What a nanobody needs to cover the N-terminal face of a RelE/ParE family toxin

The surface that the binder covers lies near the target's N-terminus, where a short strand and the helices that follow it mix hydrophobic side chains with charged ones. The target is a type II toxin-antitoxin system RelE/ParE family toxin from an Anaerolineae bacterium, and the binder is a 120-residue nanobody. Structures and binding changes alike come from computer prediction, with nothing measured at the bench.

Target sequence: MAGYKVVLSKRASKGLARLSPAARRTAEQVIETYLTTTPLTPIPGKTKRLRGKLAYLMQYDLSYGDRLWYWVDQAEHKVYIEYIGPHP

Starting nanobody: EVQLVESGGGLVQAGGSLRLSCAASGFTVSDGITYWYRQAPGKEREWVAAIYLDGDTDYADSVKGRFTISRDNSKNTVYLQMNSLKPEDTAVYYCNVLVLDRDGILRFYWGQGTQVTVSS

Residues are numbered sequentially along each chain, with no antibody numbering scheme. Each candidate is compared with the parent sequence, meaning the best design up to that point.

1. What does I33L, in the binder's CDR1, do? Computed binding stays about level. Isoleucine only grazes target S13, while leucine rests against it. Nearby, binder Y37 and F108 gain contacts and L98 loses one, but the reshuffle brings no clear benefit, and the parent sequence stands.

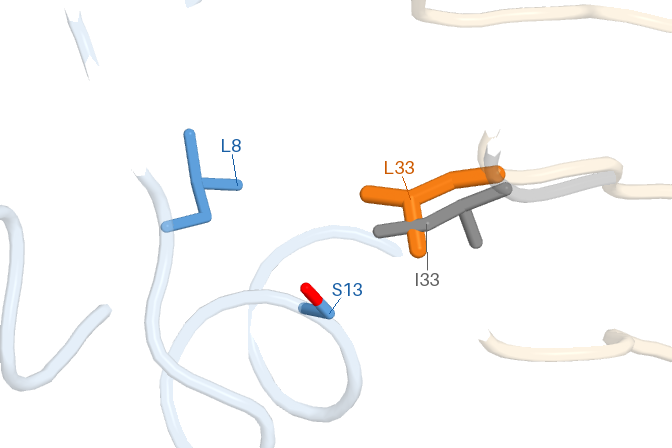
I33L beside target L8 and S13, with the old side chain in gray, the new one in orange and target residues in blue. Each close-up shows one of several predicted models, with close polar atoms joined by dashes; the description keeps to bonds found in a majority of the models.

2. How does Y52F in CDR2 fare? It makes little difference to computed binding. Both rings lie against target K10, S13 and K14, which suggests that the tyrosine hydroxyl is dispensable. Y52 stays.

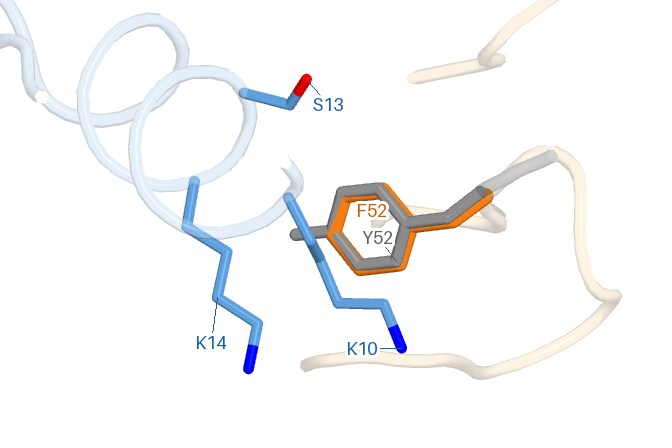
Y52F with target K10, S13 and K14.

3. What follows from Y35S in CDR1? Computed binding goes down sharply. Tyrosine hydrogen-bonds to the backbone of target S13 and sits against A17. With serine, the complex cannot be placed reliably, so its contacts are unknown. Serine keeps a hydroxyl but probably lacks the reach to use it here.

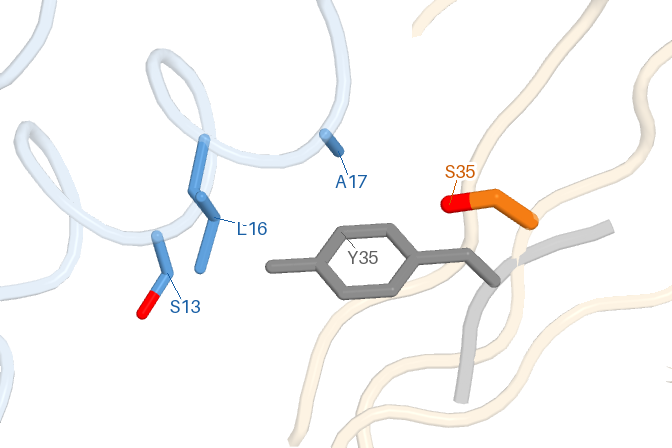
Y35S with target S13, L16 and A17.

4. What about Y52R in CDR2? This replacement is expected to hurt. Arginine still touches target K10 and makes a hydrogen bond to S13, but gives up the ring's packing against S13 and K14. A positive charge between two lysines may add to the cost.

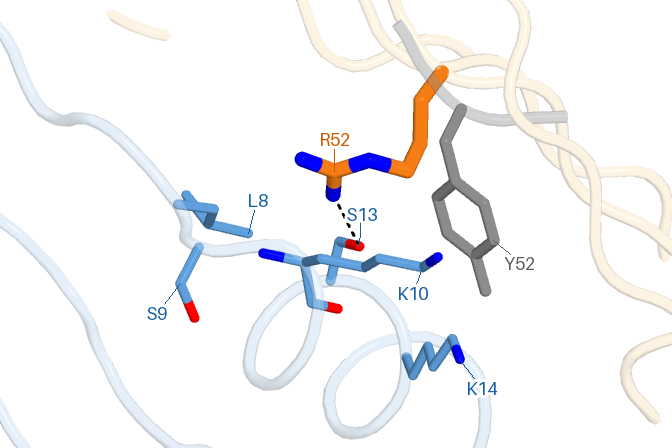
Y52R with target L8, S9, K10, S13 and K14.

5. And Y52P at the same position? Computed binding goes down a long way. Proline keeps no consistent contact with the target, leaving K10, S13 and K14 without the ring, and several CDR3 contacts shift. Its constrained backbone may also distort CDR2.

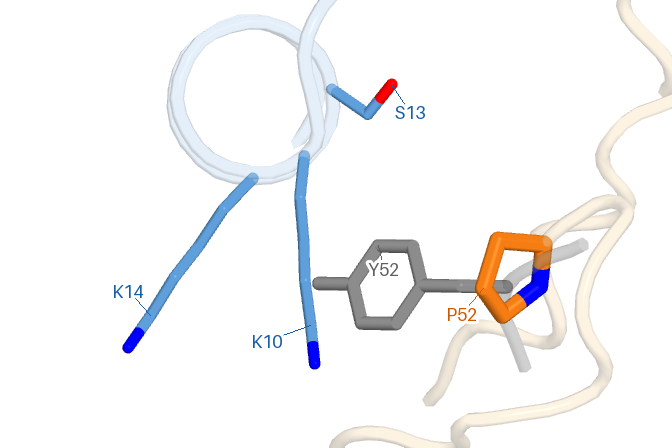
Y52P with target K10, S13 and K14.

6. What happens with N96W, at the base of CDR3? Computed binding goes up. Asparagine offers a hydrogen bond to target R24, whereas tryptophan lies across L16, R24 and E28. That longer reach seems to outweigh the loss of the hydrogen bonds from binder N96 and Y37 to R24, and of binder L98's contact with L16. This candidate becomes the parent sequence.

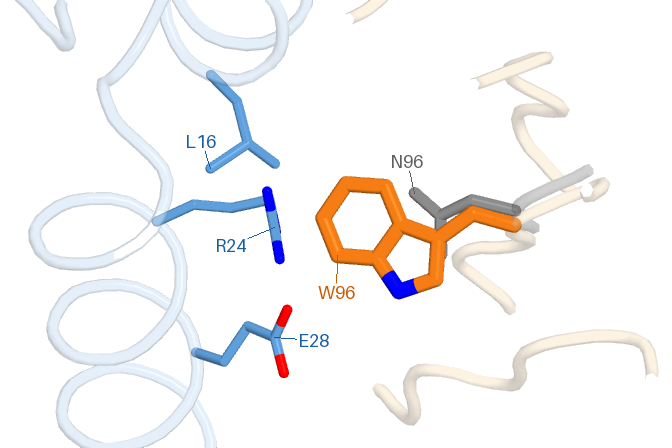
N96W with target L16, R24 and E28.

7. How does I105Y in CDR3 compare? It is expected to help. Isoleucine touches target G3 and T36. Tyrosine keeps both, extends over Y4 and K5, and hydrogen-bonds to the G3 backbone. Glycine leaves its backbone accessible, which plausibly suits a flat ring with a polar tip. Binder L98 regains target L16, while L106 loses V6. The parent sequence now carries N96W and I105Y.

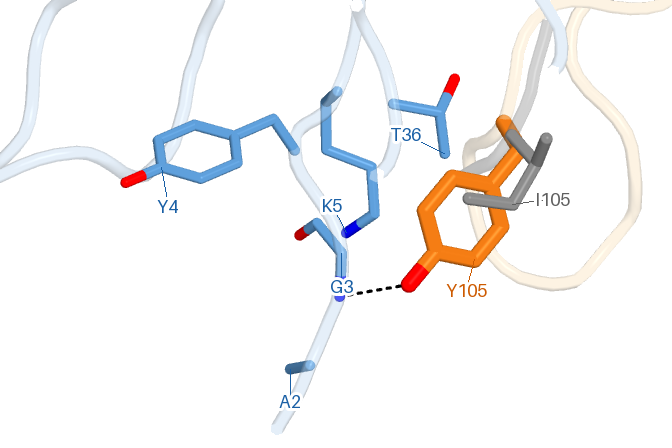
I105Y with target A2, G3, Y4, K5 and T36.

8. What is the effect of F108L in CDR3? Computed binding goes down steeply. Phenylalanine lies along a target helix, against E28, I31 and E32, and the leucine candidate yields no dependable arrangement of the two proteins. Hydrophobic character alone appears insufficient, so the ring's size or flatness probably matters.

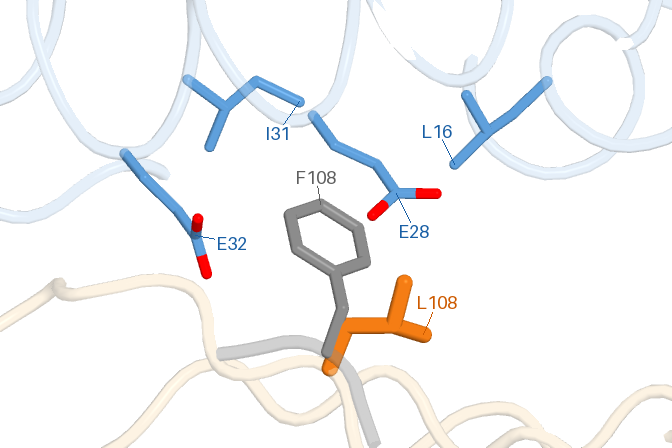
F108L, laid onto the earlier design's pose, with target L16, E28, I31 and E32.

9. What does Y52F do in the current parent sequence? Computed binding is essentially unchanged. Here tyrosine contacts target S13 and K14, and phenylalanine touches K10 as well. Again the ring seems to matter more than the hydroxyl, and the replacement is not kept.

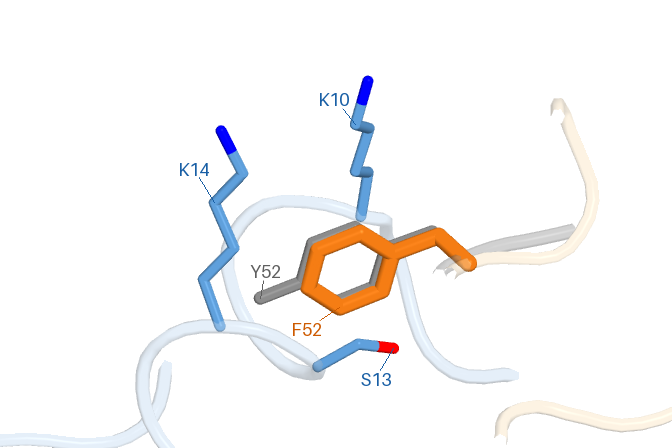
Y52F with target K10, S13 and K14.

10. What comes of W96Q in CDR3? It is expected neither to help nor to hurt appreciably. Glutamine trades tryptophan's packing on target L16, R24 and E28 for hydrogen bonds to R24 and E28. Binder Y37 recovers its bond to R24, among other nearby gains and losses. Both side chains reach E28, which asparagine does not, so spanning R24 and E28 may count for more than aromatic character. W96 stays.

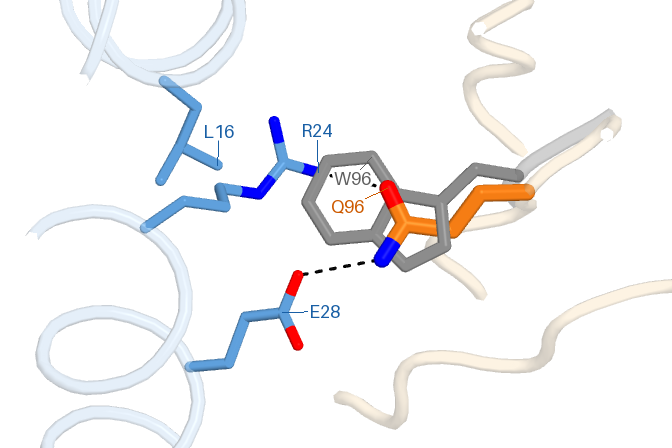
W96Q with target L16, R24 and E28.

11. How does Y52D in CDR2 turn out? Computed binding goes down. Aspartate forms a salt bridge with target K10 but abandons S13 and K14, and binder D56 stops packing against K10. Since binder D54 and D56 already pair with that lysine in the starting design, another acid probably adds too little to make up for the ring.

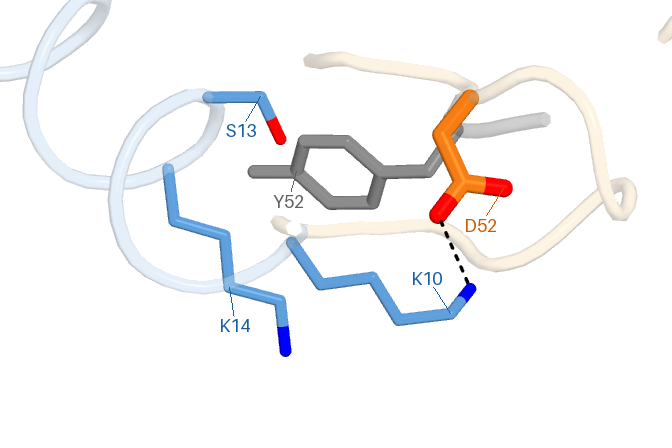
Y52D with target K10, S13 and K14.

12. What does Y35E in CDR1 bring? It is expected to hurt badly. No trustworthy pose emerges to compare with tyrosine's hold on target S13 and A17. Glutamate is longer than serine, but it has no ring and normally cannot donate a hydrogen bond to a backbone carbonyl, either of which could explain the result.

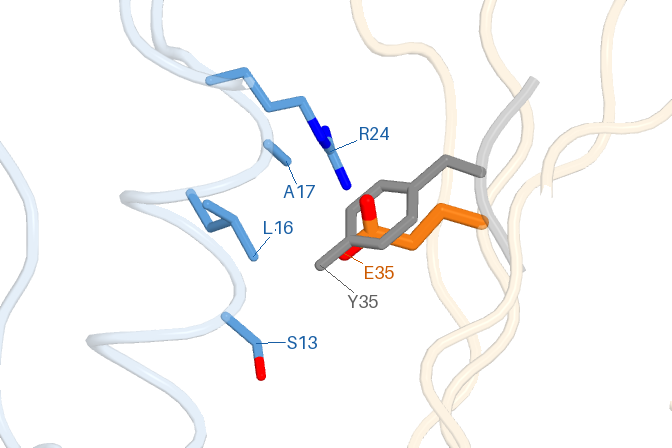
Y35E with target S13, L16, A17 and R24.

13. What about L98V in CDR3? Computed binding goes up. Leucine presses against target L16, while valine only brushes L8 and L16. Binder L106 regains target V6, but binder D58 loses a salt bridge to R18 and Y105 loses its contact with Y4. These contacts do not clearly explain the gain, though a smaller side chain may let the loop settle. L98V joins the parent sequence.

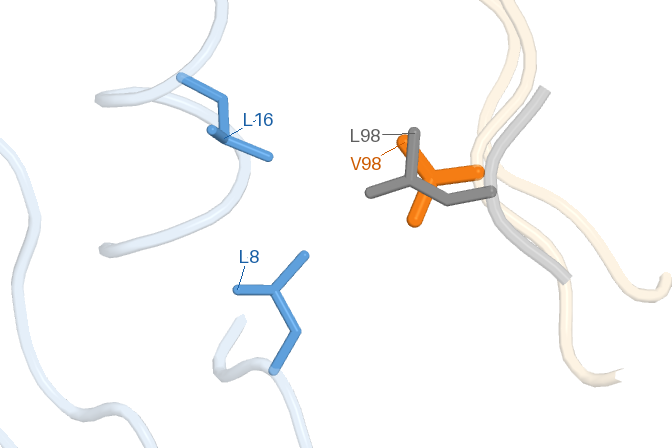
L98V with target L8 and L16.

14. Where does F108N in CDR3 lead? Computed binding goes down by a wide margin. The ring that covers target E28, I31 and E32 is gone, and the binder's placement becomes uncertain. A small polar amide apparently substitutes no better than leucine does.

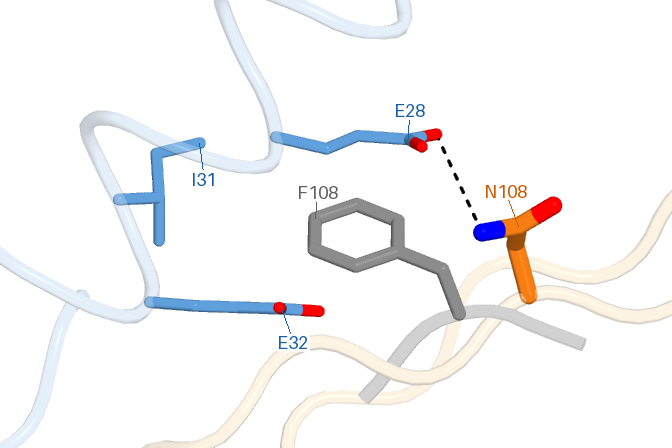
F108N with target E28, I31 and E32.

15. How does Y105V in CDR3 perform? A large penalty is expected. Tyrosine bonds to the backbone of target G3 and covers G3, K5 and T36, whereas valine scarcely reaches T36. Together with the earlier isoleucine, this suggests that the position rewards reach toward the target's N-terminus.

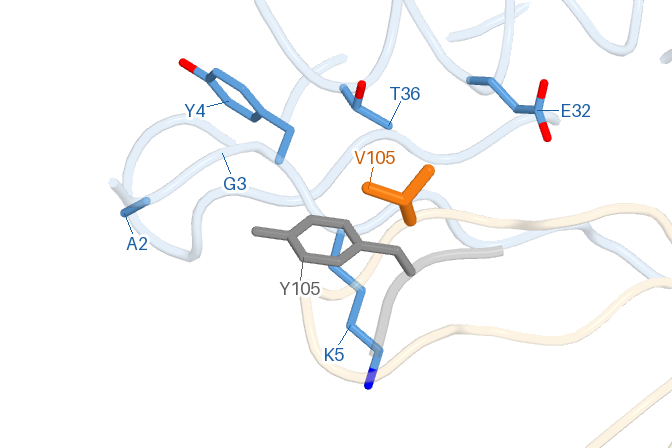
Y105V with target A2, G3, Y4, K5, E32 and T36.

16. What results from L106T in CDR3? Computed binding goes down heavily. Leucine nestles against target V6 and I31. Threonine keeps I31 and hydrogen-bonds to the V6 backbone, but no longer packs against V6. The new bond seems a poor exchange for filling the space between two hydrophobic residues.

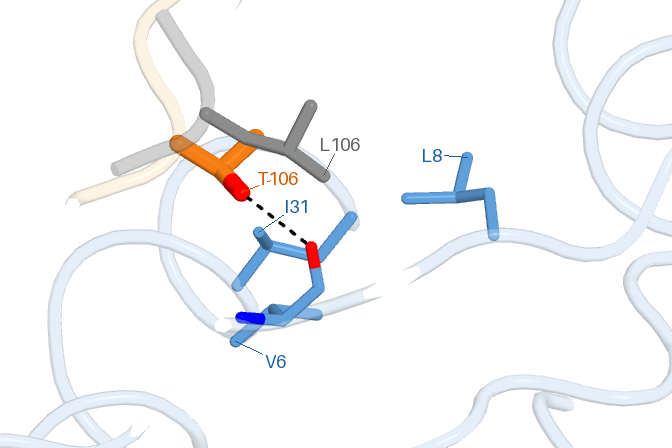
L106T with target V6, L8 and I31.

The best design combines N96W, L98V and I105Y. Its computed binding is far better than the starting nanobody's, and its interface is predicted with confidence.

Final sequence: EVQLVESGGGLVQAGGSLRLSCAASGFTVSDGITYWYRQAPGKEREWVAAIYLDGDTDYADSVKGRFTISRDNSKNTVYLQMNSLKPEDTAVYYCWVVVLDRDGYLRFYWGQGTQVTVSS

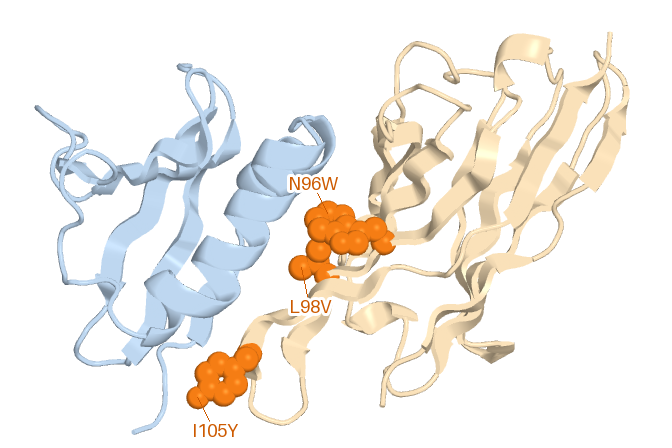
The whole final complex, with the target in pale blue, the binder in pale orange and the side chains that differ from the start as orange spheres.

For this target, the predictions favor aromatic side chains at four binder positions: tyrosine at 35 against target S13 and A17, tyrosine or phenylalanine at 52 over K10, S13 and K14, tyrosine at 105 reaching the G3 backbone, and phenylalanine at 108 along E28, I31 and E32. They also favor leucine at 106 between target V6 and I31, valine over leucine at 98, and a side chain at 96 that spans R24 and E28, either tryptophan or glutamine. Binder D54 and D56 pair with target K10, and framework residues E44, W47 and W110 add contacts, though none of these is tested by replacement. The changes predicted to hurt are removing the rings at 35, 52 or 108, shrinking 105 to valine, and making 106 small and polar. At 52 and 106, even a new salt bridge or hydrogen bond is not expected to repay the lost packing.